# Designing a minibinder against an LTD domain-containing protein

The target, an LTD domain-containing protein from Streptosporangiaceae (possibly a single domain of it): MRLASTLAALLATAATLGTALPAQAAAPALQIVKISYDSPGADRRSNSSLNAEYIILLNTTGKAVALEGWSVRDKTGYTYEFGADVLLGAKKRITLRTGQGSDGSGSVYWNRKQYVWNNDQDTAYVLNRSGKLVDSCSYKARSTSASVTC

The starting design, a 79-residue minibinder: QYEALLAEMAALLAILEEVERQGRYLTVAEDNNVNRRFNRLKRRMAAAGLDGEPDWQAKMERYFALLFILPPPRPGKER

In silico complex, binder last:
Amino acid sequence: MRLASTLAALLATAATLGTALPAQAAAPALQIVKISYDSPGADRRSNSSLNAEYIILLNTTGKAVALEGWSVRDKTGYTYEFGADVLLGAKKRITLRTGQGSDGSGSVYWNRKQYVWNNDQDTAYVLNRSGKLVDSCSYKARSTSASVTC
Amino acid sequence: QYEALLAEMAALLAILEEVERQGRYLTVAEDNNVNRRFNRLKRRMAAAGLDGEPDWQAKMERYFALLFILPPPRPGKER
């Protein structure tokens, strides 16, 4: 919770903070909703295996977001930067896949020949055009899972 | 415009060829730099209707061949 506008503060002191429980942080404008980090089968760097590794982002706002210059980064610092003309509509999702492909509505491609999302643990970061952190999601992989919902 | 885009692609290839000659991994900064520049070039070629040009296709194939044969990534990325 970012703002401590809590009932506890109101009960203990003056009611100068008029909010309930520690306020829920507002949803980030571009939210990480899923990381699929472990492609099926052996990790042989085939394009299909690389593209089974992906991250899904959601525009949580009521208006389109121009993503040019925004980026996605893993814990180590490998960075995908969104190109020109990527406009993500209100409440729409976009998937970033690790391997090669043709960008289209709803999917963009890192064009890598190596995986990004570690099978044991990692953190995804979303940065806006100014390089400011907008959202992050961390995971510790469990032996029964190949993805995490953020 | 096409010749300038091909020259930038040649510069990316030169970076990868030098790393290969040195027998080392790309640094994170090098990886990010070449990836961002390649993705921009690929988008520009497609937007201009030039993505089918033979010289571009040949350079793109070389680019991916160098990525495939570069040393494996550093620890923590293993599969």

The site combines strands and loops. The target's G77, Y78, T79 and E81 lie along a strand, while Q100, G101 and the stretch from W110 to N119 lie in loops. The binder meets them with helix 2, helix 3 and a C-terminal loop.

All structures here are computed, and each effect on binding is a judgment drawn from a predicted interface, not a measurement. Each variant is built on the working design, the best so far, and compared with it.

## F64->M

Predicted binding is sharply reduced. In helix 3 of the binder, F64 packs against the target's Q100, N111 and K113, and with methionine the complex has no reliable modelled arrangement. Methionine is hydrophobic but flexible, so it probably cannot replace the flat face that a ring offers these side chains. F64 stays.

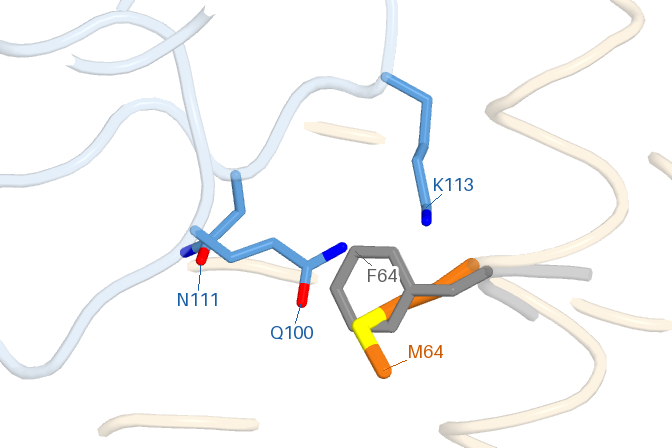
F64->M laid onto the earlier design's pose near target Q100, N111 and K113, with the old side chain gray, the new one orange and target residues blue. Here and below, any dashes link polar atoms that lie close in one sampled model; only those that persist from model to model count as bonds in the text.

## K42->Y

This change greatly reduces predicted binding. The binder's K42, in helix 2, hydrogen bonds to the target's G101 backbone and to N111. The tyrosine variant cannot be placed with confidence. A slender, flexible lysine can bring its amine to both partners, which a rigid ring with a hydroxyl presumably cannot. The lysine is retained.

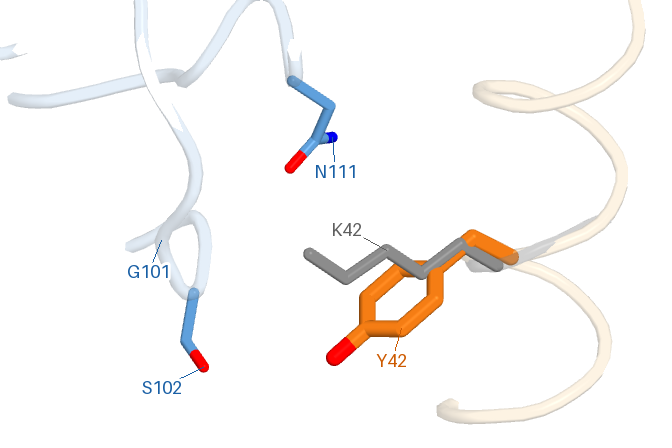
K42->Y laid onto the earlier design's pose, with target G101, S102 and N111.

## N32->D

Predicted binding falls steeply. N32, in the binder's helix 2, hydrogen bonds to the backbone of target G77 and T79 and to the T79 side chain, and rests against Y78 and T79. No dependable pose emerges with aspartate. It has nearly the same shape, but is charged and lacks the amide's hydrogen-bond donor, a likely handicap beside backbone carbonyls. The change is dropped.

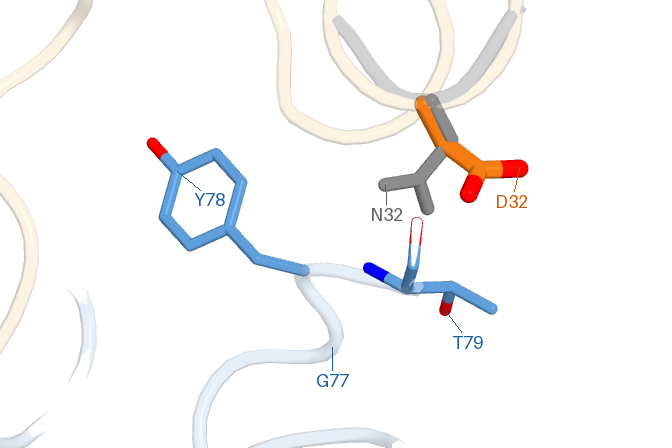
N32->D laid onto the earlier design's pose, with target G77, Y78 and T79.

## D31->E

The variant's predicted binding is much reduced. In helix 2, the binder's D31 packs on target Y78 and forms a salt bridge with R112. Glutamate keeps the charge and adds a methylene, yet the binder adopts a different pose, with E31 touching the target's K75 and hydrogen bonding to Y125. Side-chain length seems to matter as well as charge, and D31 remains.

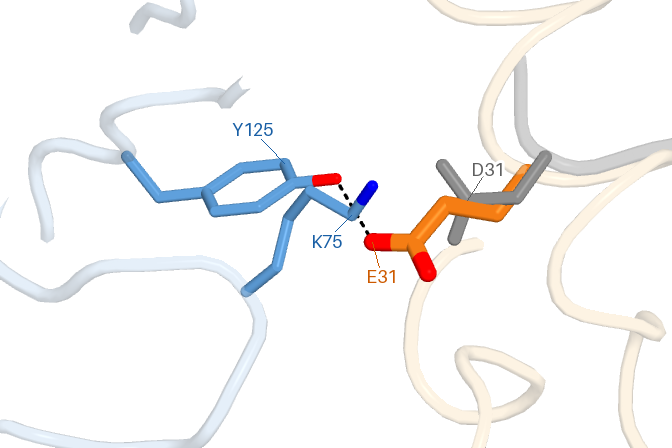
D31->E, with the old binder laid onto the new pose beside target K75 and Y125.

## V28->I

Predicted binding is improved. The binder's V28, in helix 2, packs against target G77 and Y78. Isoleucine keeps these contacts and also reaches T76. Both residues are hydrophobic and branched at the beta carbon, so the extra carbon plausibly covers more target surface without disturbing the fit. This variant becomes the working design.

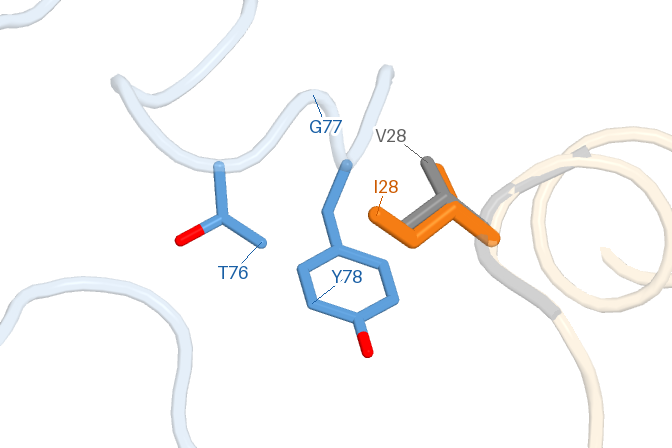
V28->I with target T76, G77 and Y78.

## N35->F

Here predicted binding is heavily reduced. N35, in the binder's helix 2, hydrogen bonds to the backbone of target W110. Phenylalanine packs against R112 instead, and the pose shifts. Its side chain cannot satisfy a polar backbone group, and the new packing apparently does not make up for that. The working design keeps N35.

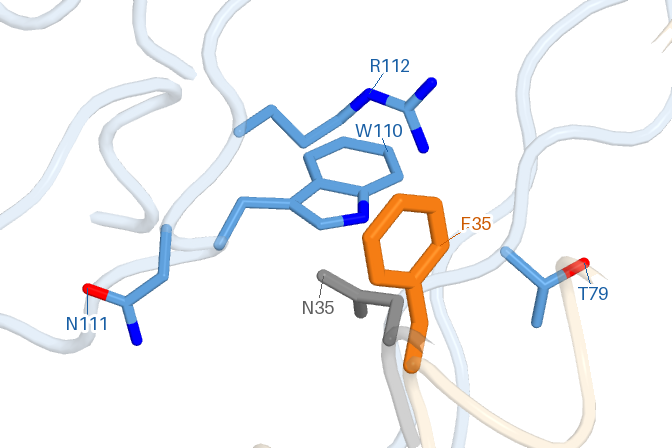
N35->F with target T79, W110, N111 and R112.

## D31->E

With I28 now in place, this change again causes a large reduction in predicted binding. The binder moves to a different pose, and the contacts of D31 with target Y78 and R112 give way to a hydrogen bond from E31 to Y125. The same result in both backgrounds strengthens the inference that the shorter acid fits this spot. D31 is kept.

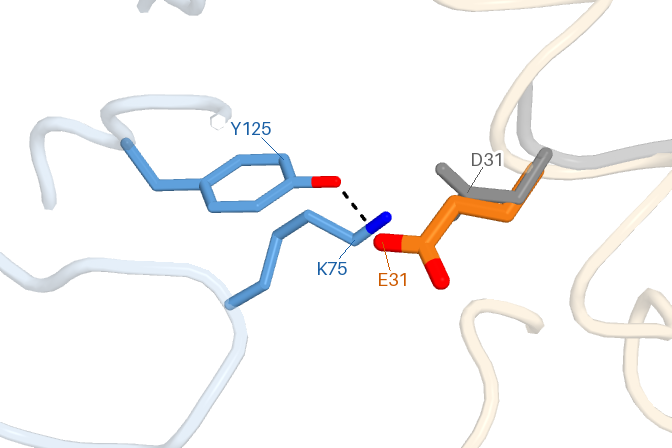
D31->E, with the old binder laid onto the new pose near target K75 and Y125.

## N39->Q

Predicted binding drops a long way. From helix 2, the binder's N39 hydrogen bonds to the target's W110 backbone and to N111. With glutamine, the placement of the binder becomes uncertain. The amide is the same but sits a carbon farther out, and since hydrogen bonds depend on distance and angle, it may overshoot its partners. N39 stays.

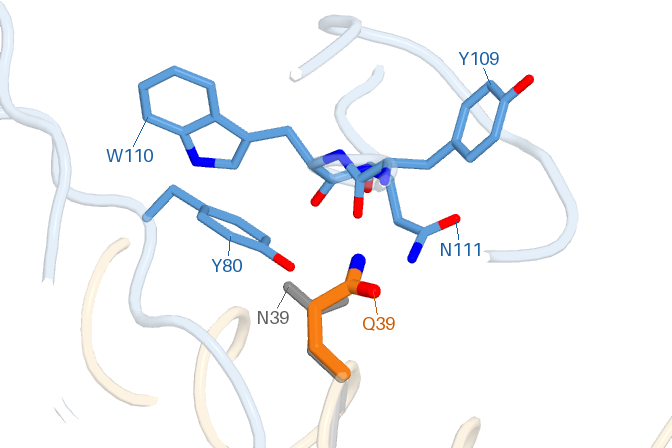
N39->Q laid onto the earlier design's pose, with target Y80, Y109, W110 and N111.

## R74->Y

Predicted binding is essentially unchanged. In the working design, R74 of the binder's C-terminal loop forms salt bridges with the target's D74 and D122. It also packs on Y78, Q114, Y115 and V116, and hydrogen bonds to N118 and the backbone of Y115 and V116.

Tyrosine gives up the salt bridges, but lies along the target from Q114 to N118 and hydrogen bonds to the W117 backbone. One set of interactions seems to compensate for the other. With no clear gain, R74 remains.

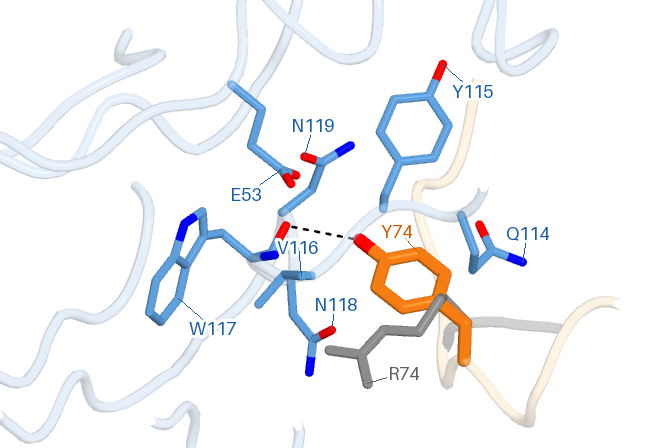
R74->Y with target E53 and the stretch from Q114 to N119.

## F38->A

The change leaves predicted binding far weaker. F38, in the binder's helix 2, packs on target N111, and the alanine variant has no trustworthy pose. Removing the ring probably leaves a gap beside a residue that the binder's N39, K42 and F64 also engage. The ring might support the binder's own fold as well. F38 is retained.

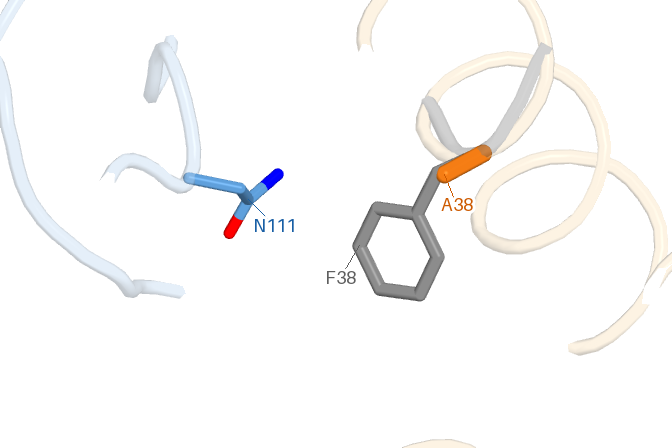
F38->A laid onto the earlier design's pose, with target N111.

## R36->Y

Predicted binding is strongly reduced. The binder's R36, in helix 2, packs against target E81, and with tyrosine the complex cannot be modelled with confidence. A flexible, positive side chain may suit this acidic neighbor better than a neutral ring, although this modest contact does not fully explain so large a loss. R36 stays.

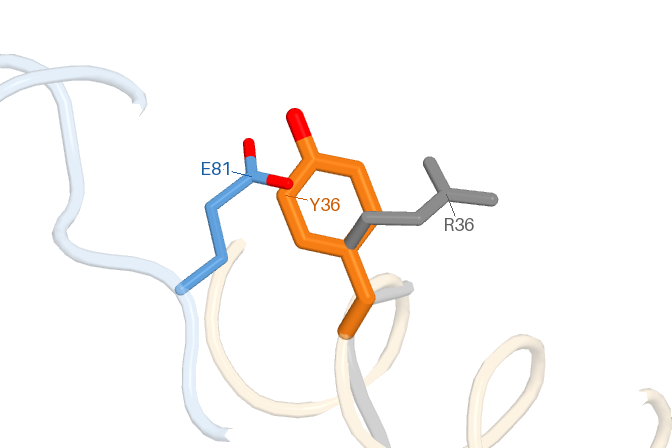
R36->Y laid onto the earlier design's pose, with target E81.

## F68->P

Predicted binding stays about level. In the working design, F68 of helix 3 packs on target R45 and hydrogen bonds to it through the binder's backbone. Proline packs on K113 instead, while the binder's R43 gains a hydrogen bond to the target's E81 backbone. Proline often disrupts helices, but may be tolerated here because the position lies near the C-terminal loop. The change is not carried forward.

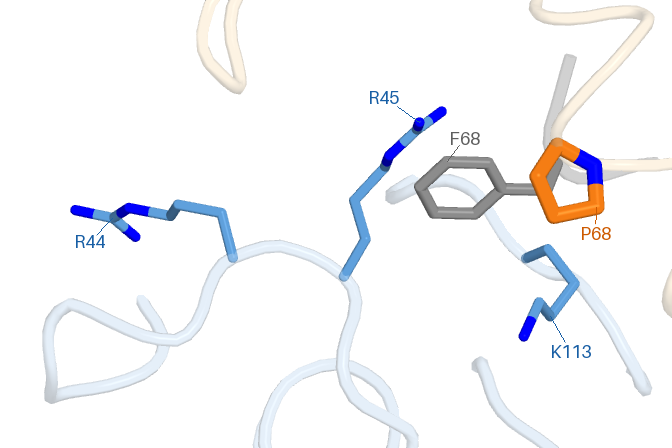
F68->P with target R44, R45 and K113.

## N32->D

On the design that carries I28, predicted binding is once more greatly reduced. The binder's N32 still hydrogen bonds to the backbone of target G77 and T79 and packs on Y78 and T79, whereas aspartate again yields no reliable pose. The added packing at position 28 does not appear to offset losing the neutral amide, so N32 remains.

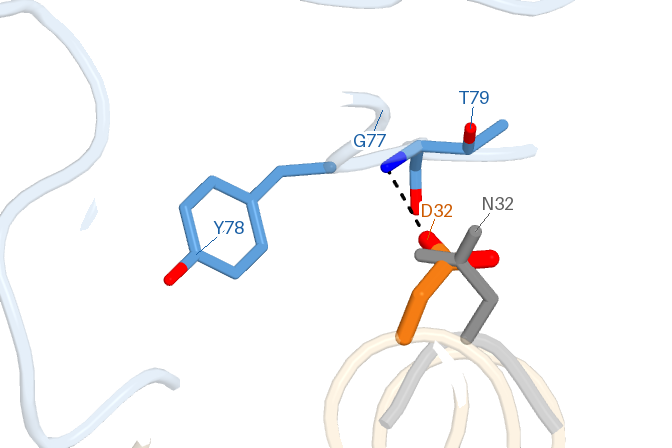
N32->D with target G77, Y78 and T79.

## F64->L

A large reduction in predicted binding follows. Leucine in the binder's helix 3 still packs on target Q100 and K113, but loses the contact that phenylalanine makes with N111. Together with the methionine variant, this suggests that hydrophobicity alone is insufficient, and that the ring's breadth and reach matter. F64 is kept.

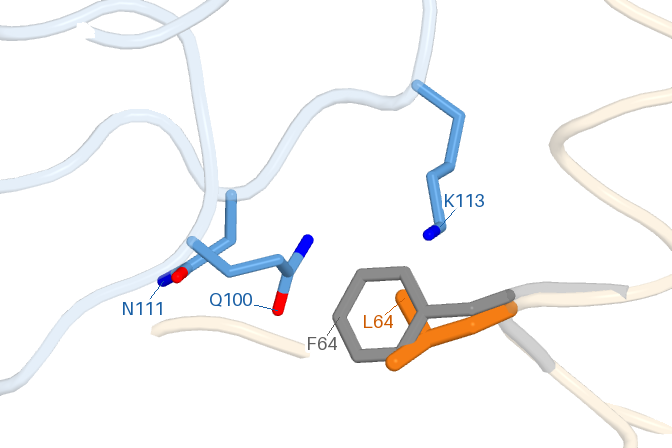
F64->L with target Q100, N111 and K113.

## N32->Y

Predicted binding is reduced by a wide margin. Tyrosine packs on target T79 and hydrogen bonds to E81, but the asparagine's bonds to the G77 and T79 backbone disappear, as does its packing on Y78. The binder's I28 also loses touch with T76 and G77. The bulky ring seems to lever this part of helix 2 off the strand, and the change is discarded.

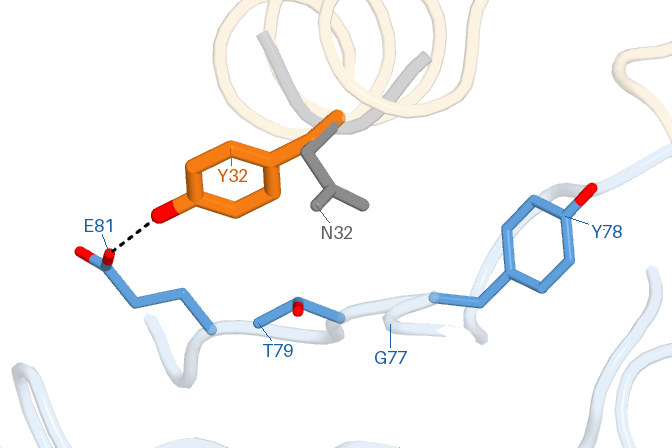
N32->Y with target G77, Y78, T79 and E81.

## F68->Y

This change improves predicted binding. Like phenylalanine, the binder's Y68 packs on target R45 and hydrogen bonds to it through the backbone. The new contact lies elsewhere, as the backbone of the binder's P72 hydrogen bonds to target Q114. The added hydroxyl has no evident partner on the target, so the benefit may be indirect, perhaps through the seating of the C-terminal loop. The working design now carries Y68.

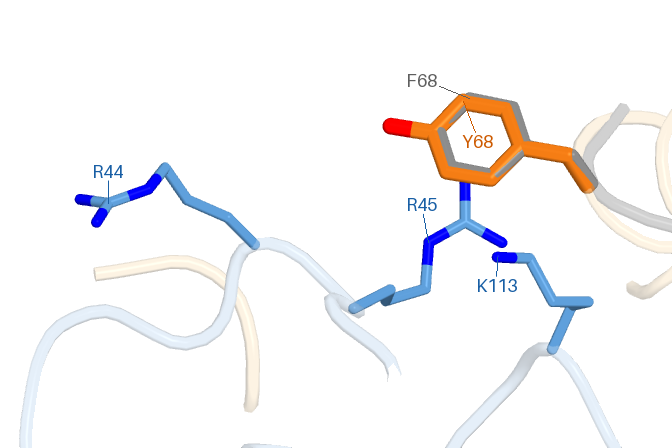
F68->Y with target R44, R45 and K113.

## N32->L

Predicted binding is severely reduced. Leucine is close to asparagine in size, but its side chain cannot hydrogen bond to the backbone of target G77 and T79, and no convincing pose is found. Alongside aspartate and tyrosine, it suggests that this binder position needs both a compact shape and amide chemistry. N32 stays.

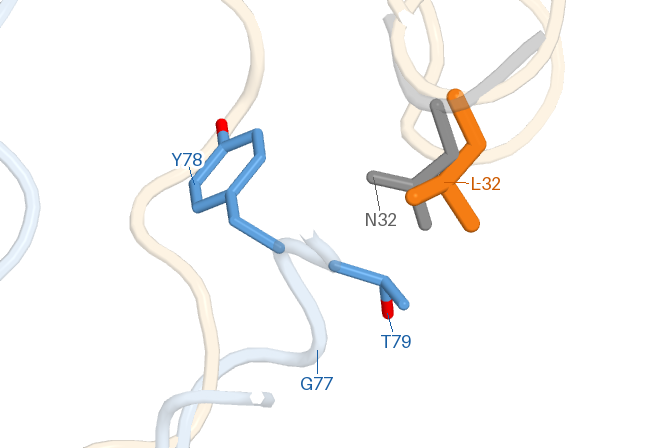
N32->L laid onto the earlier design's pose, with target G77, Y78 and T79.

## The resulting design

The best design overall carries V28->I + F68->Y. Its predicted binding is improved over the start, and its interface is modelled with confidence.

Its sequence: QYEALLAEMAALLAILEEVERQGRYLTIAEDNNVNRRFNRLKRRMAAAGLDGEPDWQAKMERYFALLYILPPPRPGKER

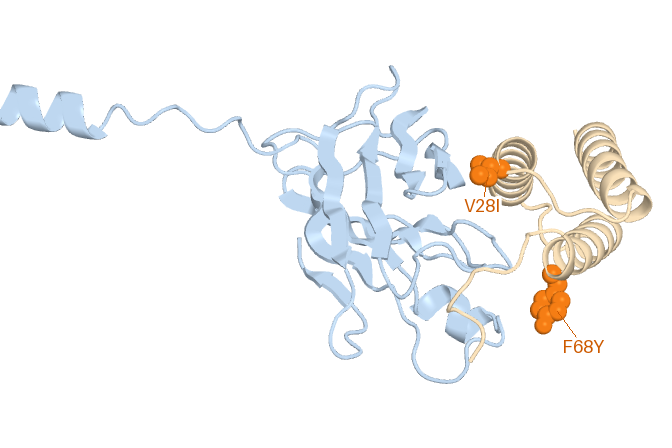
The whole final complex, with the target pale blue, the binder pale orange and the side chains that differ from the start as orange spheres.

## What this target wants from a binder

The predictions favor a helix 2 whose polar side chains closely match the target's backbone. Binder N32 bonds to the strand at G77 and T79, while N35, N39 and K42 engage W110, N111 and G101. D31 supplies a short acid for the target's R112. R36 is also preferred to tyrosine, though for unclear reasons.

For packing, the predictions favor aromatic rings at binder positions 38 and 64, both against the target's N111, and isoleucine at 28, against T76, G77 and Y78. Positions 68 and 74 are more permissive. Tyrosine does best at 68, beside the target's R45, while arginine and tyrosine fare about equally at 74.

The changes to avoid, by these predictions, are lengthening D31 or N39, swapping helix 2's polar contact residues for rings, making position 32 acidic or hydrophobic, and removing the ring at 38 or 64. Both predicted gains come from small additions that preserve the contacts a residue already makes.